Minibinder replacements against an archaeal beta-hydroxyacyl-ACP dehydratase

The target was a beta-hydroxyacyl-ACP dehydratase from a Candidatus Woesearchaeota archaeon, possibly a single domain of the protein. Its site comprised a strand, a neighbouring helix and the surrounding loops.

Target sequence: MSLIPAIDNLRNQDGSLDADKIEQIIPYHRPFLLIEKILFLDKNKLTAVKHLNKDDFFFNGHFTDFPIMPVSMMIEGLGQAATLLIRYNIEQNLPKYVLAHKIQSHNELEVLAHKANDLVLNKPSFPGNTLRYEINLVEIDERRATLFGRIIKETKKIVDGSERITDEEIGQVKLVFGIVNRKEFRNRGLKR

Starting minibinder, 81 residues: SDDFEVEYFVSSPNSPEKKISEEELKELVKDNPLAKHFADFVFEKGEDFFKDFFGDFDEDDNELDVSIKSGGKTFRFIFRK

Here is the predicted structure of the unmutated complex.
């Protein structure tokens, strides 16, 4: 009955995931999809990238003569990457979630941000930069997930006539997510 | 149950963290583009951003804790519900 392929079946031959496949895993679509490729994914960690283009919607008006990626959009990108790693873990351990939440499919679960702590950002990012999100799973159970994220800014420079890419860590964060039954969560909100 | 609040703090290597007012924050970030941009965002759209980031997850202890390090200072923003 399920026509949705498992995440491992969506991968390219090198194990990566392109944007159109990411959109099948998490509920974000371009232009609000803030991670464009998953370079690495296993149960414990994920590497995601986003090239910053002058035409990205979040540069419009921020600022007209001096485009800077908003901190809020970096936080969203981290959250999207973390959600994907959580979804992968749920899929890989689905029977535990079926039992705990009385569901039949992981699509009946919501993965919702609960806390983002110790997010430290020390450098701006501009069009032409690439952001790399390195997400590590700290712990996960049927109701909660804790992850650690790093933001690396890649800058392209010309060095001795050759193109070089340099890396700089510009931020880190601890993220906590809730994993909830969609029906139960929405019913609770209505009753409050 | 819609108790949204934001607290602001500043510190430096030579000064312990101190809670500050919105007006004090505005003054301190004038020469700090990254911190100023985030502070301005928080003043104008912070509640909407906080609610959108957590979506419909209506738990009493939602928290977003952001520090911007720039110009030898650390500016910390704590959003709570």
């Amino acid at each position: 009955m399920s026509l949705i392929p498992a995440i491992d079946n969506l991968r390219n031959q090198d194990g990566s995931l392109d944007a159109d496949k990411i959109e099948q895993i998490i509920p974000y679509h371009r232009p609000f999809l803030l991670i464009e490729k998953i370079l690495f994914l296993d149960k414990n960690k994920l590497t995601a990238v986003k090239h910053l283009n002058k035409d990205d919607f979040f540069f419009n008006g921020h600022f007209t003569d001096f485009p800077i990626m908003p901190v809020s959009m970096m936080i969203e990108g981290l959250g999207q990457a973390a959600t994907l790693l959580i979804r992968y873990n749920i899929e890989q351990n689905l029977p535990k979630y079926v039992l705990a939440h009385k569901i039949q499919s992981h699509n009946e679960l919501e993965v919702l941000a609960h806390k983002a702590n110790d997010l430290v950002l020390n450098k701006p990012s501009f069009p032409g930069n690439t952001l790399r999100y390195e997400i590590n799973l700290v712990e996960i159970d049927e109701r909660r997930a804790t992850l650690f994220g790093r933001i690396i800014k890649e800058t392209k420079k010309i060095v001795d006539g050759s193109e070089r890419i340099t890396d700089e860590e510009i931020g880190q964060v601890k993220l906590v997510f809730g994993i909830v039954n969609r029906k139960e969560f929405r019913n609770r909100g209505l009753k409050r | 149950s819609d108790d949204f609040e934001v607290e602001y703090f500043v510190s430096s290597p030579n000064s312990p963290e101190k809670k500050i007012s919105e007006e004090e924050l505005k003054e301190l970030v004038k020469d700090n583009p990254l911190a100023k941009h985030f502070a301005d965002f928080v003043f104008e759209k912070g509640e909407d951003f906080f609610k959108d980031f957590f979506g419909d997850f209506d738990e009493d202890d939602n928290e977003l804790d952001v520090s911007i390090k720039s110009g030898g200072k650390t500016f910390r923003f704590i959003f709570r519900k």

All structures were computed, and each effect described here rested on a prediction model's score for the interface, with nothing measured. The binder met the site with its second helix, its second strand and the loop joining them. Each candidate was built from, and compared with, the best design so far, called the baseline. Residues belong to the binder unless labelled as the target's.

The first candidate combined p.His37Phe and p.Asp58Met. Helix residue His37 had rested against target Phe63, and loop residue Asp58 had formed a salt bridge with target Arg192. Predicted affinity was far lower, and the model could not place the binder reliably. The rigid, nonpolar ring at 37 may have been a poor fit, though the Asp58 charge had gone too.

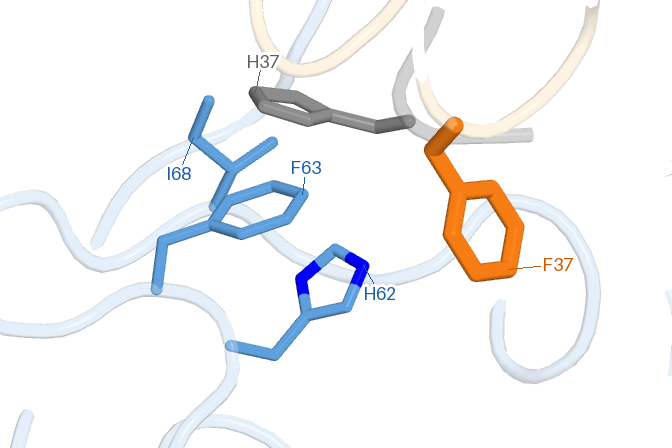
Close-up of p.His37Phe with target His62, Phe63 and Ile68, showing the old side chain in gray, the new in orange and target residues in blue. Each close-up shows one of several predicted models, with close polar atoms joined by dashes; the description keeps to bonds found in a majority of the models.

The pair p.Phe53Met and p.Ile68His altered a helix residue touching target Ile75 and Ala113 and a strand residue touching target Val71 and Leu121. It was predicted to diminish binding sharply. No dependable pose emerged; losing a ring and adding polarity could each have disturbed hydrophobic packing.

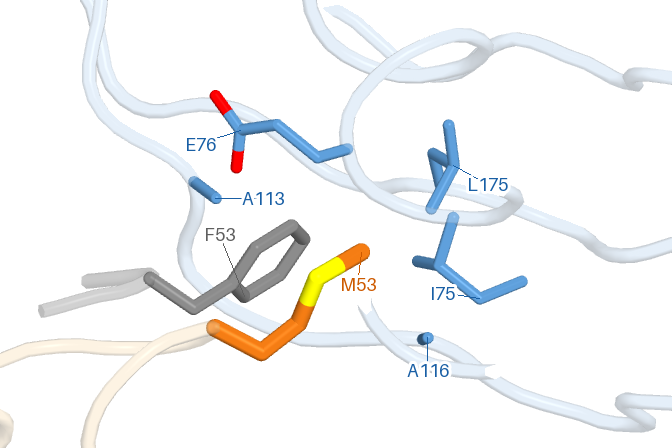
p.Phe53Met with target Ile75, Glu76, Ala113 and Ala116.

Next came p.Phe41Leu, p.Glu59Arg and p.Glu63Leu. Phe41 had lain against target Ser72, Glu59 had paired with target Arg188, and Glu63 had hydrogen-bonded to target Asn117 and the target strand's backbone. This candidate was far inferior by the score, with an uncertain pose. Putting arginine opposite arginine was one plausible cost among several.

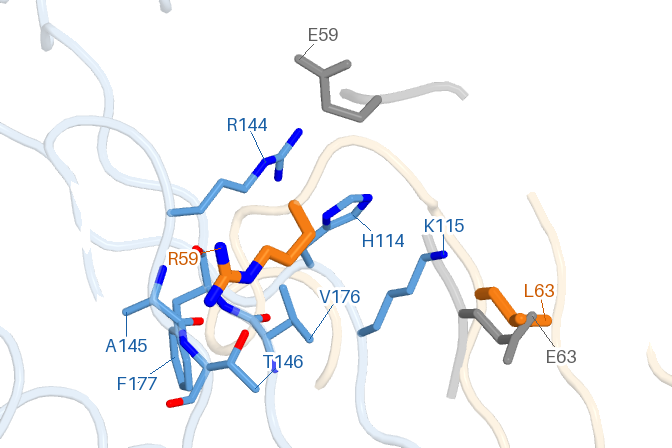
p.Glu63Leu and p.Glu59Arg overlaid on the baseline pose, with target His114, Lys115 and Arg144.

The single replacement p.Ser67Thr added a methyl group to a strand residue that touched target Val120 and made backbone hydrogen bonds with target Leu119 and Leu121. Predicted affinity decreased steeply, leaving no trustworthy pose. The contacts did not explain this, as threonine usually suits strands.

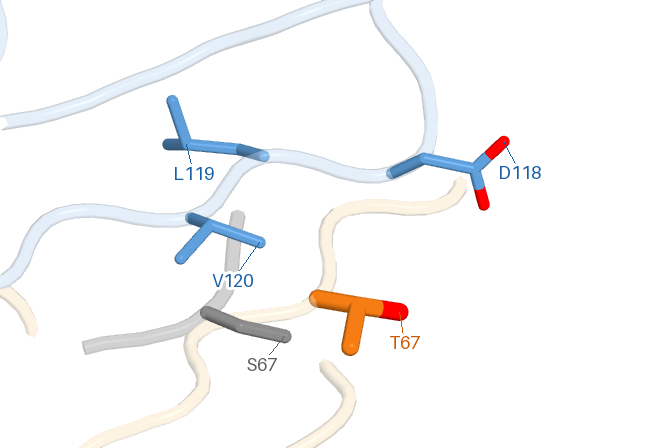
p.Ser67Thr with target Asp118, Leu119 and Val120.

With p.His37Gln, the ring beside target Phe63 gave way to a flexible amide. Predicted affinity increased, and this became the baseline. Gln37 hydrogen-bonded to the backbone of target Ile68 and lay against that residue and target Pro70. Reaching an exposed backbone group apparently outweighed the loss of the salt bridge between Asp58 and target Arg192.

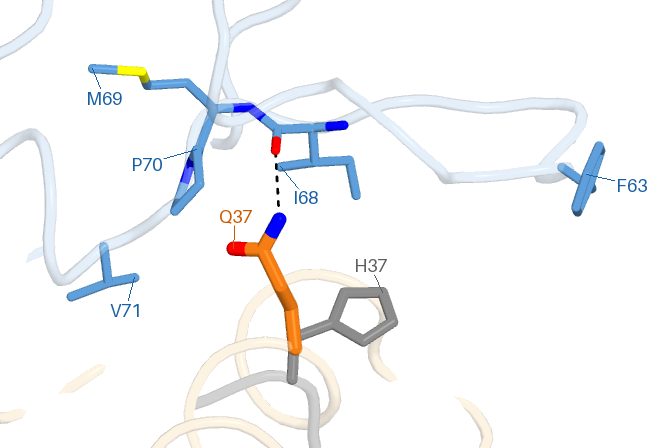
p.His37Gln with target Phe63, Ile68, Met69, Pro70 and Val71.

Then p.Gln37Tyr exchanged that amide, bonded to target Ile68, for a phenol. The result was expected to be a much weaker binder and could not be positioned with confidence. Together with the phenylalanine candidate, this suggested that the target loop favored a slim polar group over a large ring.

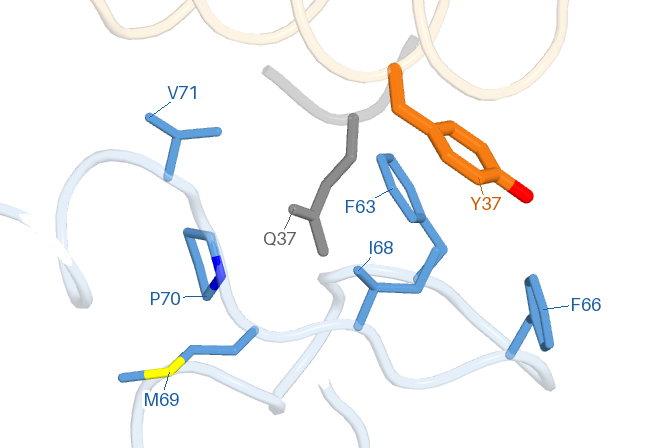
p.Gln37Tyr with target Phe63, Phe66, Ile68 and Pro70.

Two strand replacements followed, p.Glu63Arg and p.Ile68Leu. Glu63 had contacted target Lys115, Ala116 and Asn117, while Ile68 had only grazed target Val71 and Leu121. Predicted affinity was much lower, although Leu68 settled against target Leu121 and both Phe53 and Leu64 gained contact with target Ala116. Arg63 kept only the backbone bond to target Ala116, so losing the Asn117 bond and bringing positive charge near target Lys115 may have mattered more.

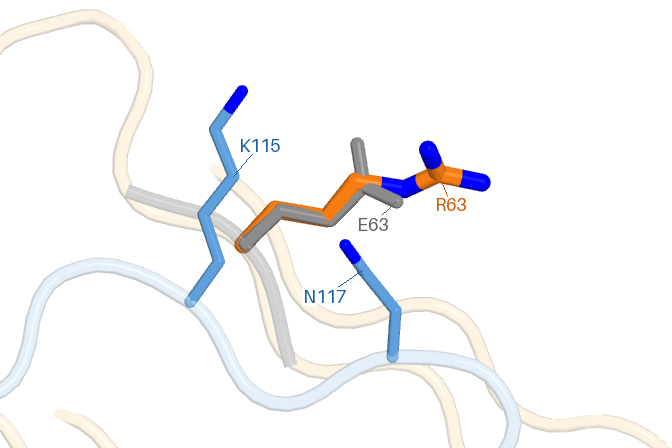
p.Glu63Arg with target Lys115 and Asn117.

Another candidate carried p.Phe38Leu, p.Asp56Phe and p.Asp61Phe. Phe38 had touched target Val71, Asp56 had touched target Phe185, and Asp61 had made a hydrogen bond to target His114 and a salt bridge to target Lys115. The set was predicted to diminish binding greatly and gave no settled pose. Phenylalanine could not reproduce Asp61's polar bonds, though that effect was not isolated.

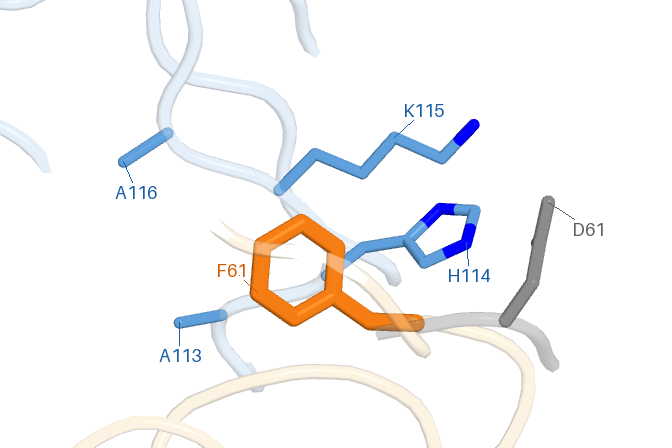
p.Asp61Phe overlaid on the baseline pose, with target His114 and Lys115.

In p.Pro33Trp with p.Phe57His, the helix proline had brushed target Ile68, and the loop phenylalanine had nestled among target Leu112, His114, Gly178 and Val180. The candidate was markedly inferior by the score. The binder shifted: Trp33 reached target Pro124 while Leu34 lost it, and His57 only skimmed target His114. Histidine was probably too polar for that patch, and the bulky tryptophan may have contributed to the shift.

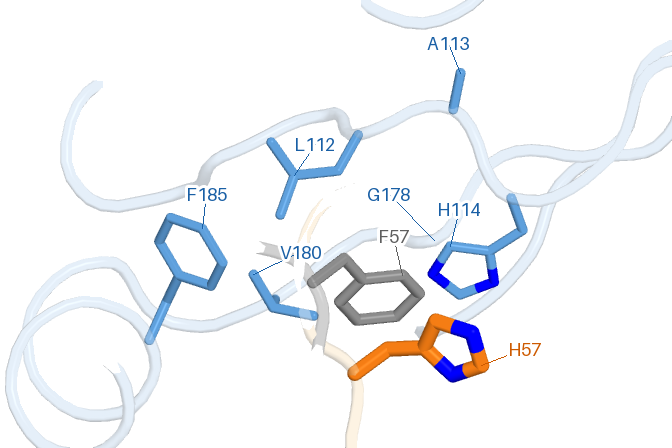
p.Phe57His with target Leu112, His114, Gly178 and Val180.

The replacements p.Leu34Ala, p.Phe38Leu and p.Glu63Lys affected Leu34's contacts with target Val71, Lys123 and Pro124, Phe38's with target Val71, and Glu63's with target Lys115 and Asn117. Predicted affinity decreased heavily, and the placement was unreliable. Smaller helix side chains and a lysine facing a lysine were both possible causes.

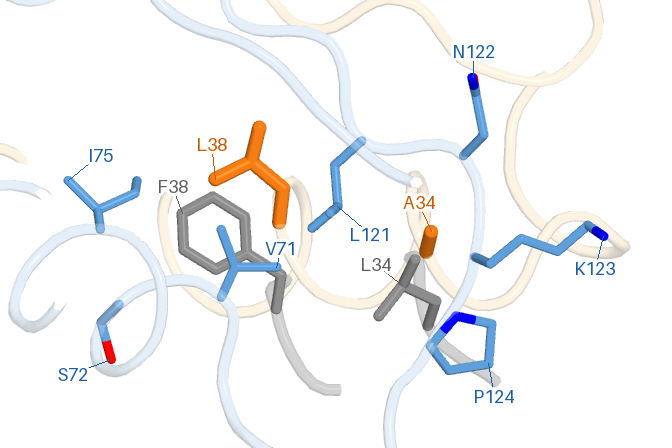
p.Leu34Ala and p.Phe38Leu with target Val71, Leu121, Lys123 and Pro124.

Next were p.Phe41Tyr, p.Phe54Ile and p.Leu64Tyr. Phe41 had met target Ser72, Phe54 had stretched along target Ala113 to Lys115, and Leu64 had lightly touched target Ala116. A far weaker binder was expected, with no convincing pose. Isoleucine may have covered the target strand less well, but the three effects could not be separated.

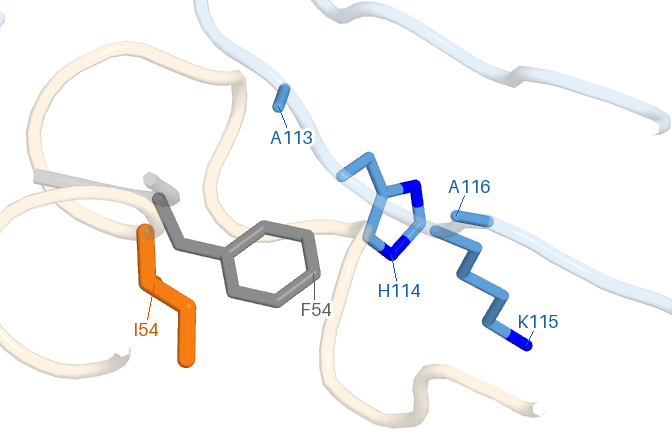
p.Phe54Ile overlaid on the baseline pose, with target Ala113, His114 and Lys115.

The following candidate joined p.Glu5Ser, at a first-strand position without steady target contact, to p.Leu34Phe, where leucine had touched target Val71, Lys123 and Pro124. It was predicted to boost binding and became the baseline. Phe34 spread across target Leu121, Asn122, Lys123 and Pro124, and Phe53 gained contact with target Glu76. The broader ring was the likelier cause, since Ser5 stayed off the interface, but neither was tested alone.

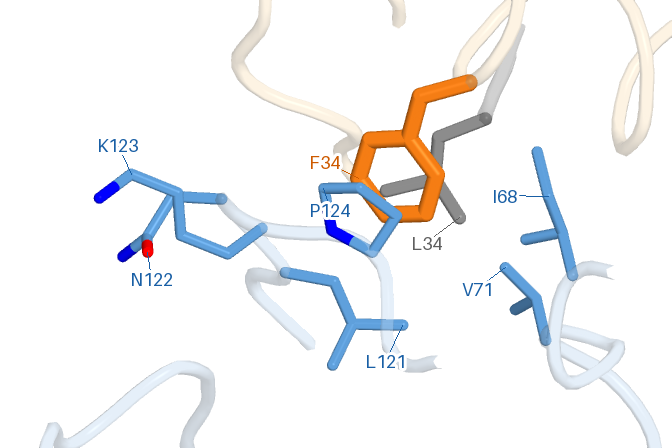
p.Leu34Phe with target Val71, Leu121, Asn122, Lys123 and Pro124.

Then came p.Phe34Glu, p.Phe57Ser and p.Ser67Asp, at residues that had touched target Leu121 to Pro124, Leu112 and Val120, respectively. Predicted affinity was far lower. Glu34 retained only target Pro124 and Ser57 just grazed target Phe185, whereas Asp67 kept serine's contacts. This pointed to the lost aromatic surfaces as the likely cost.

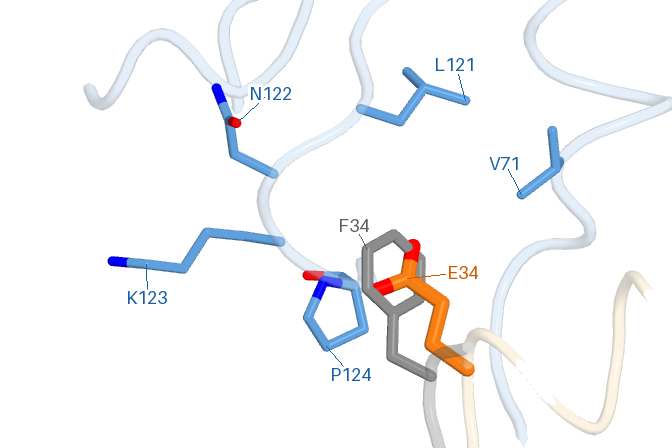
p.Phe34Glu with target Leu121, Asn122, Lys123 and Pro124.

A further candidate held p.Phe53Gln, p.Glu59Leu and p.Ile68Arg. Phe53 had contacted target Ile75, Glu76 and Ala113, Glu59 had brushed target Val180, and Ile68 had met target Val71 and Leu121. It was greatly inferior by the score and lacked a credible pose, perhaps because polar groups now faced hydrophobic surface.

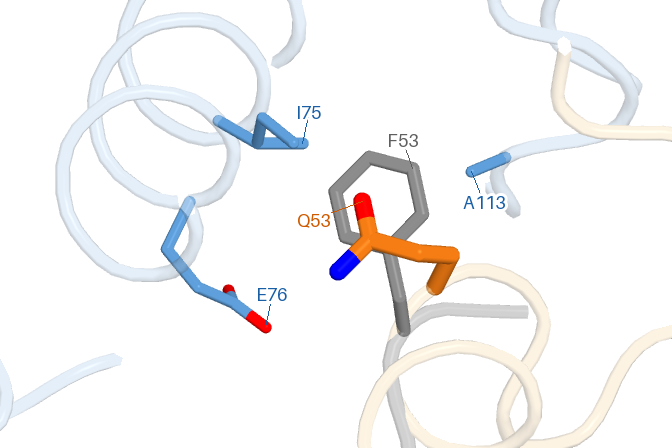
p.Phe53Gln overlaid on the baseline pose, with target Ile75, Glu76 and Ala113.

The set p.Phe34Thr, p.Phe41Asn and p.Ile68Glu changed side chains lying against target Leu121 to Pro124, target Ser72, and target Val71 and Leu121, respectively. Predicted affinity decreased drastically. The binder had no well-defined placement, plausibly because so much nonpolar surface had been removed at once.

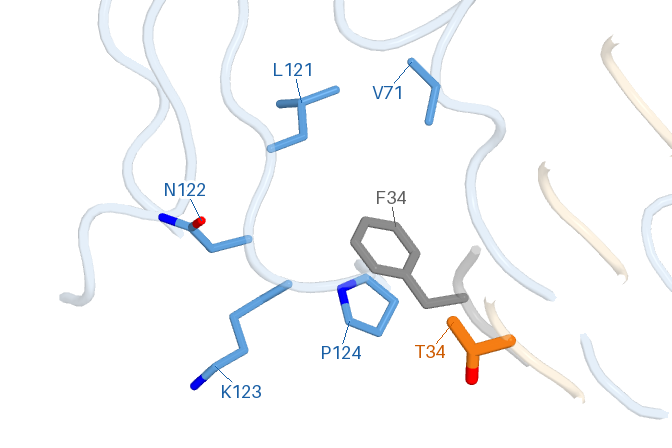
p.Phe34Thr with target Val71, Leu121, Lys123 and Pro124.

On its own, p.Phe49Leu shrank a helix residue resting against target Ser72 and Ile75. It was expected to be a much weaker binder, and its pose was uncertain. Since leucine is also hydrophobic, the ring's size or flat shape seemed to matter.

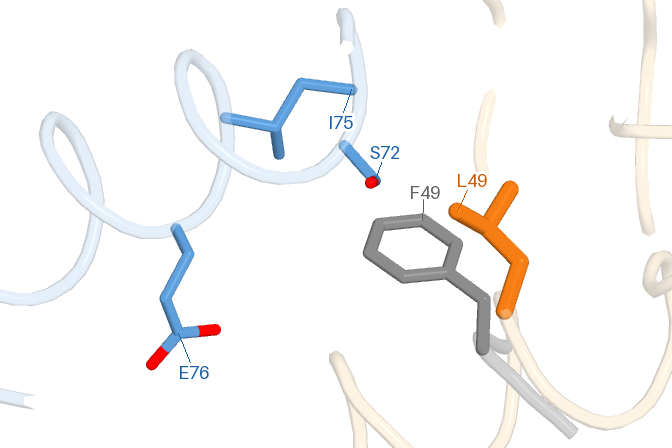
p.Phe49Leu with target Ser72, Ile75 and Glu76.

Another candidate combined p.Lys51Asp, p.Ser67Thr and p.Phe79Met. Lys51 in the helix and Phe79 in the third strand had made no steady target contact, while Ser67 had bonded to the backbone of target Leu119 and Leu121 and touched target Val120. Predicted affinity was higher, and all three were retained. Thr67 kept serine's contacts and the other two stayed off the interface. Elsewhere, Gly55 gained a backbone hydrogen bond with target Ala113 and Pro33 reached target Phe66, while Ile68 lost target Val71 and Leu121. Because p.Ser67Thr alone had scored poorly on the starting design, its effect seemed to depend on context, and no single replacement could be credited.

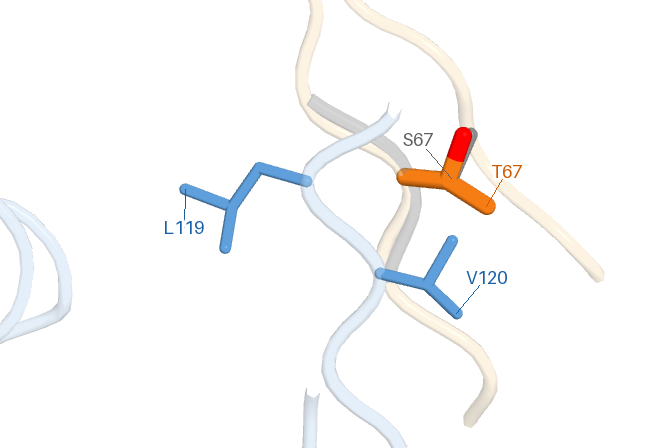
p.Ser67Thr with target Leu119 and Val120.

That candidate was the best overall, far superior to the start by the score, with a confidently modelled interface. It carried p.Glu5Ser, p.Leu34Phe, p.His37Gln, p.Lys51Asp, p.Ser67Thr and p.Phe79Met.

Final sequence: SDDFSVEYFVSSPNSPEKKISEEELKELVKDNPFAKQFADFVFEKGEDFFDDFFGDFDEDDNELDVTIKSGGKTFRFIMRK

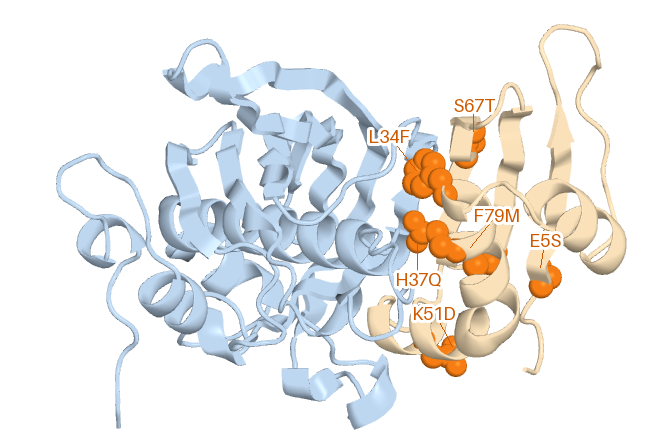
The final complex, with the target in pale blue, the binder in pale orange and side chains differing from the start as orange spheres.

The predictions favored a binder whose strand, through residues 63, 65, 67 and 69, paired with the target backbone between His114 and Leu121, flanked by aromatic side chains. Phe34 covered target Leu121 to Pro124, Phe38 and Phe41 met target Val71 and Ser72, Phe49 and Phe53 lay over target Ile75, and Phe54 and Phe57 lined target Leu112 to Lys115. Of these, only Phe49 was tested alone. Position 37 favored glutamine, which in the final model bonded to the backbone of target Met69 and Val71, and acidic residues such as Asp60 and Glu63 suited the area around target Lys115. The predictions argued against large rings at 37, smaller or polar substitutes for the interface phenylalanines, positive charge at 63 and polar residues at 68, although most of that evidence came from combined replacements.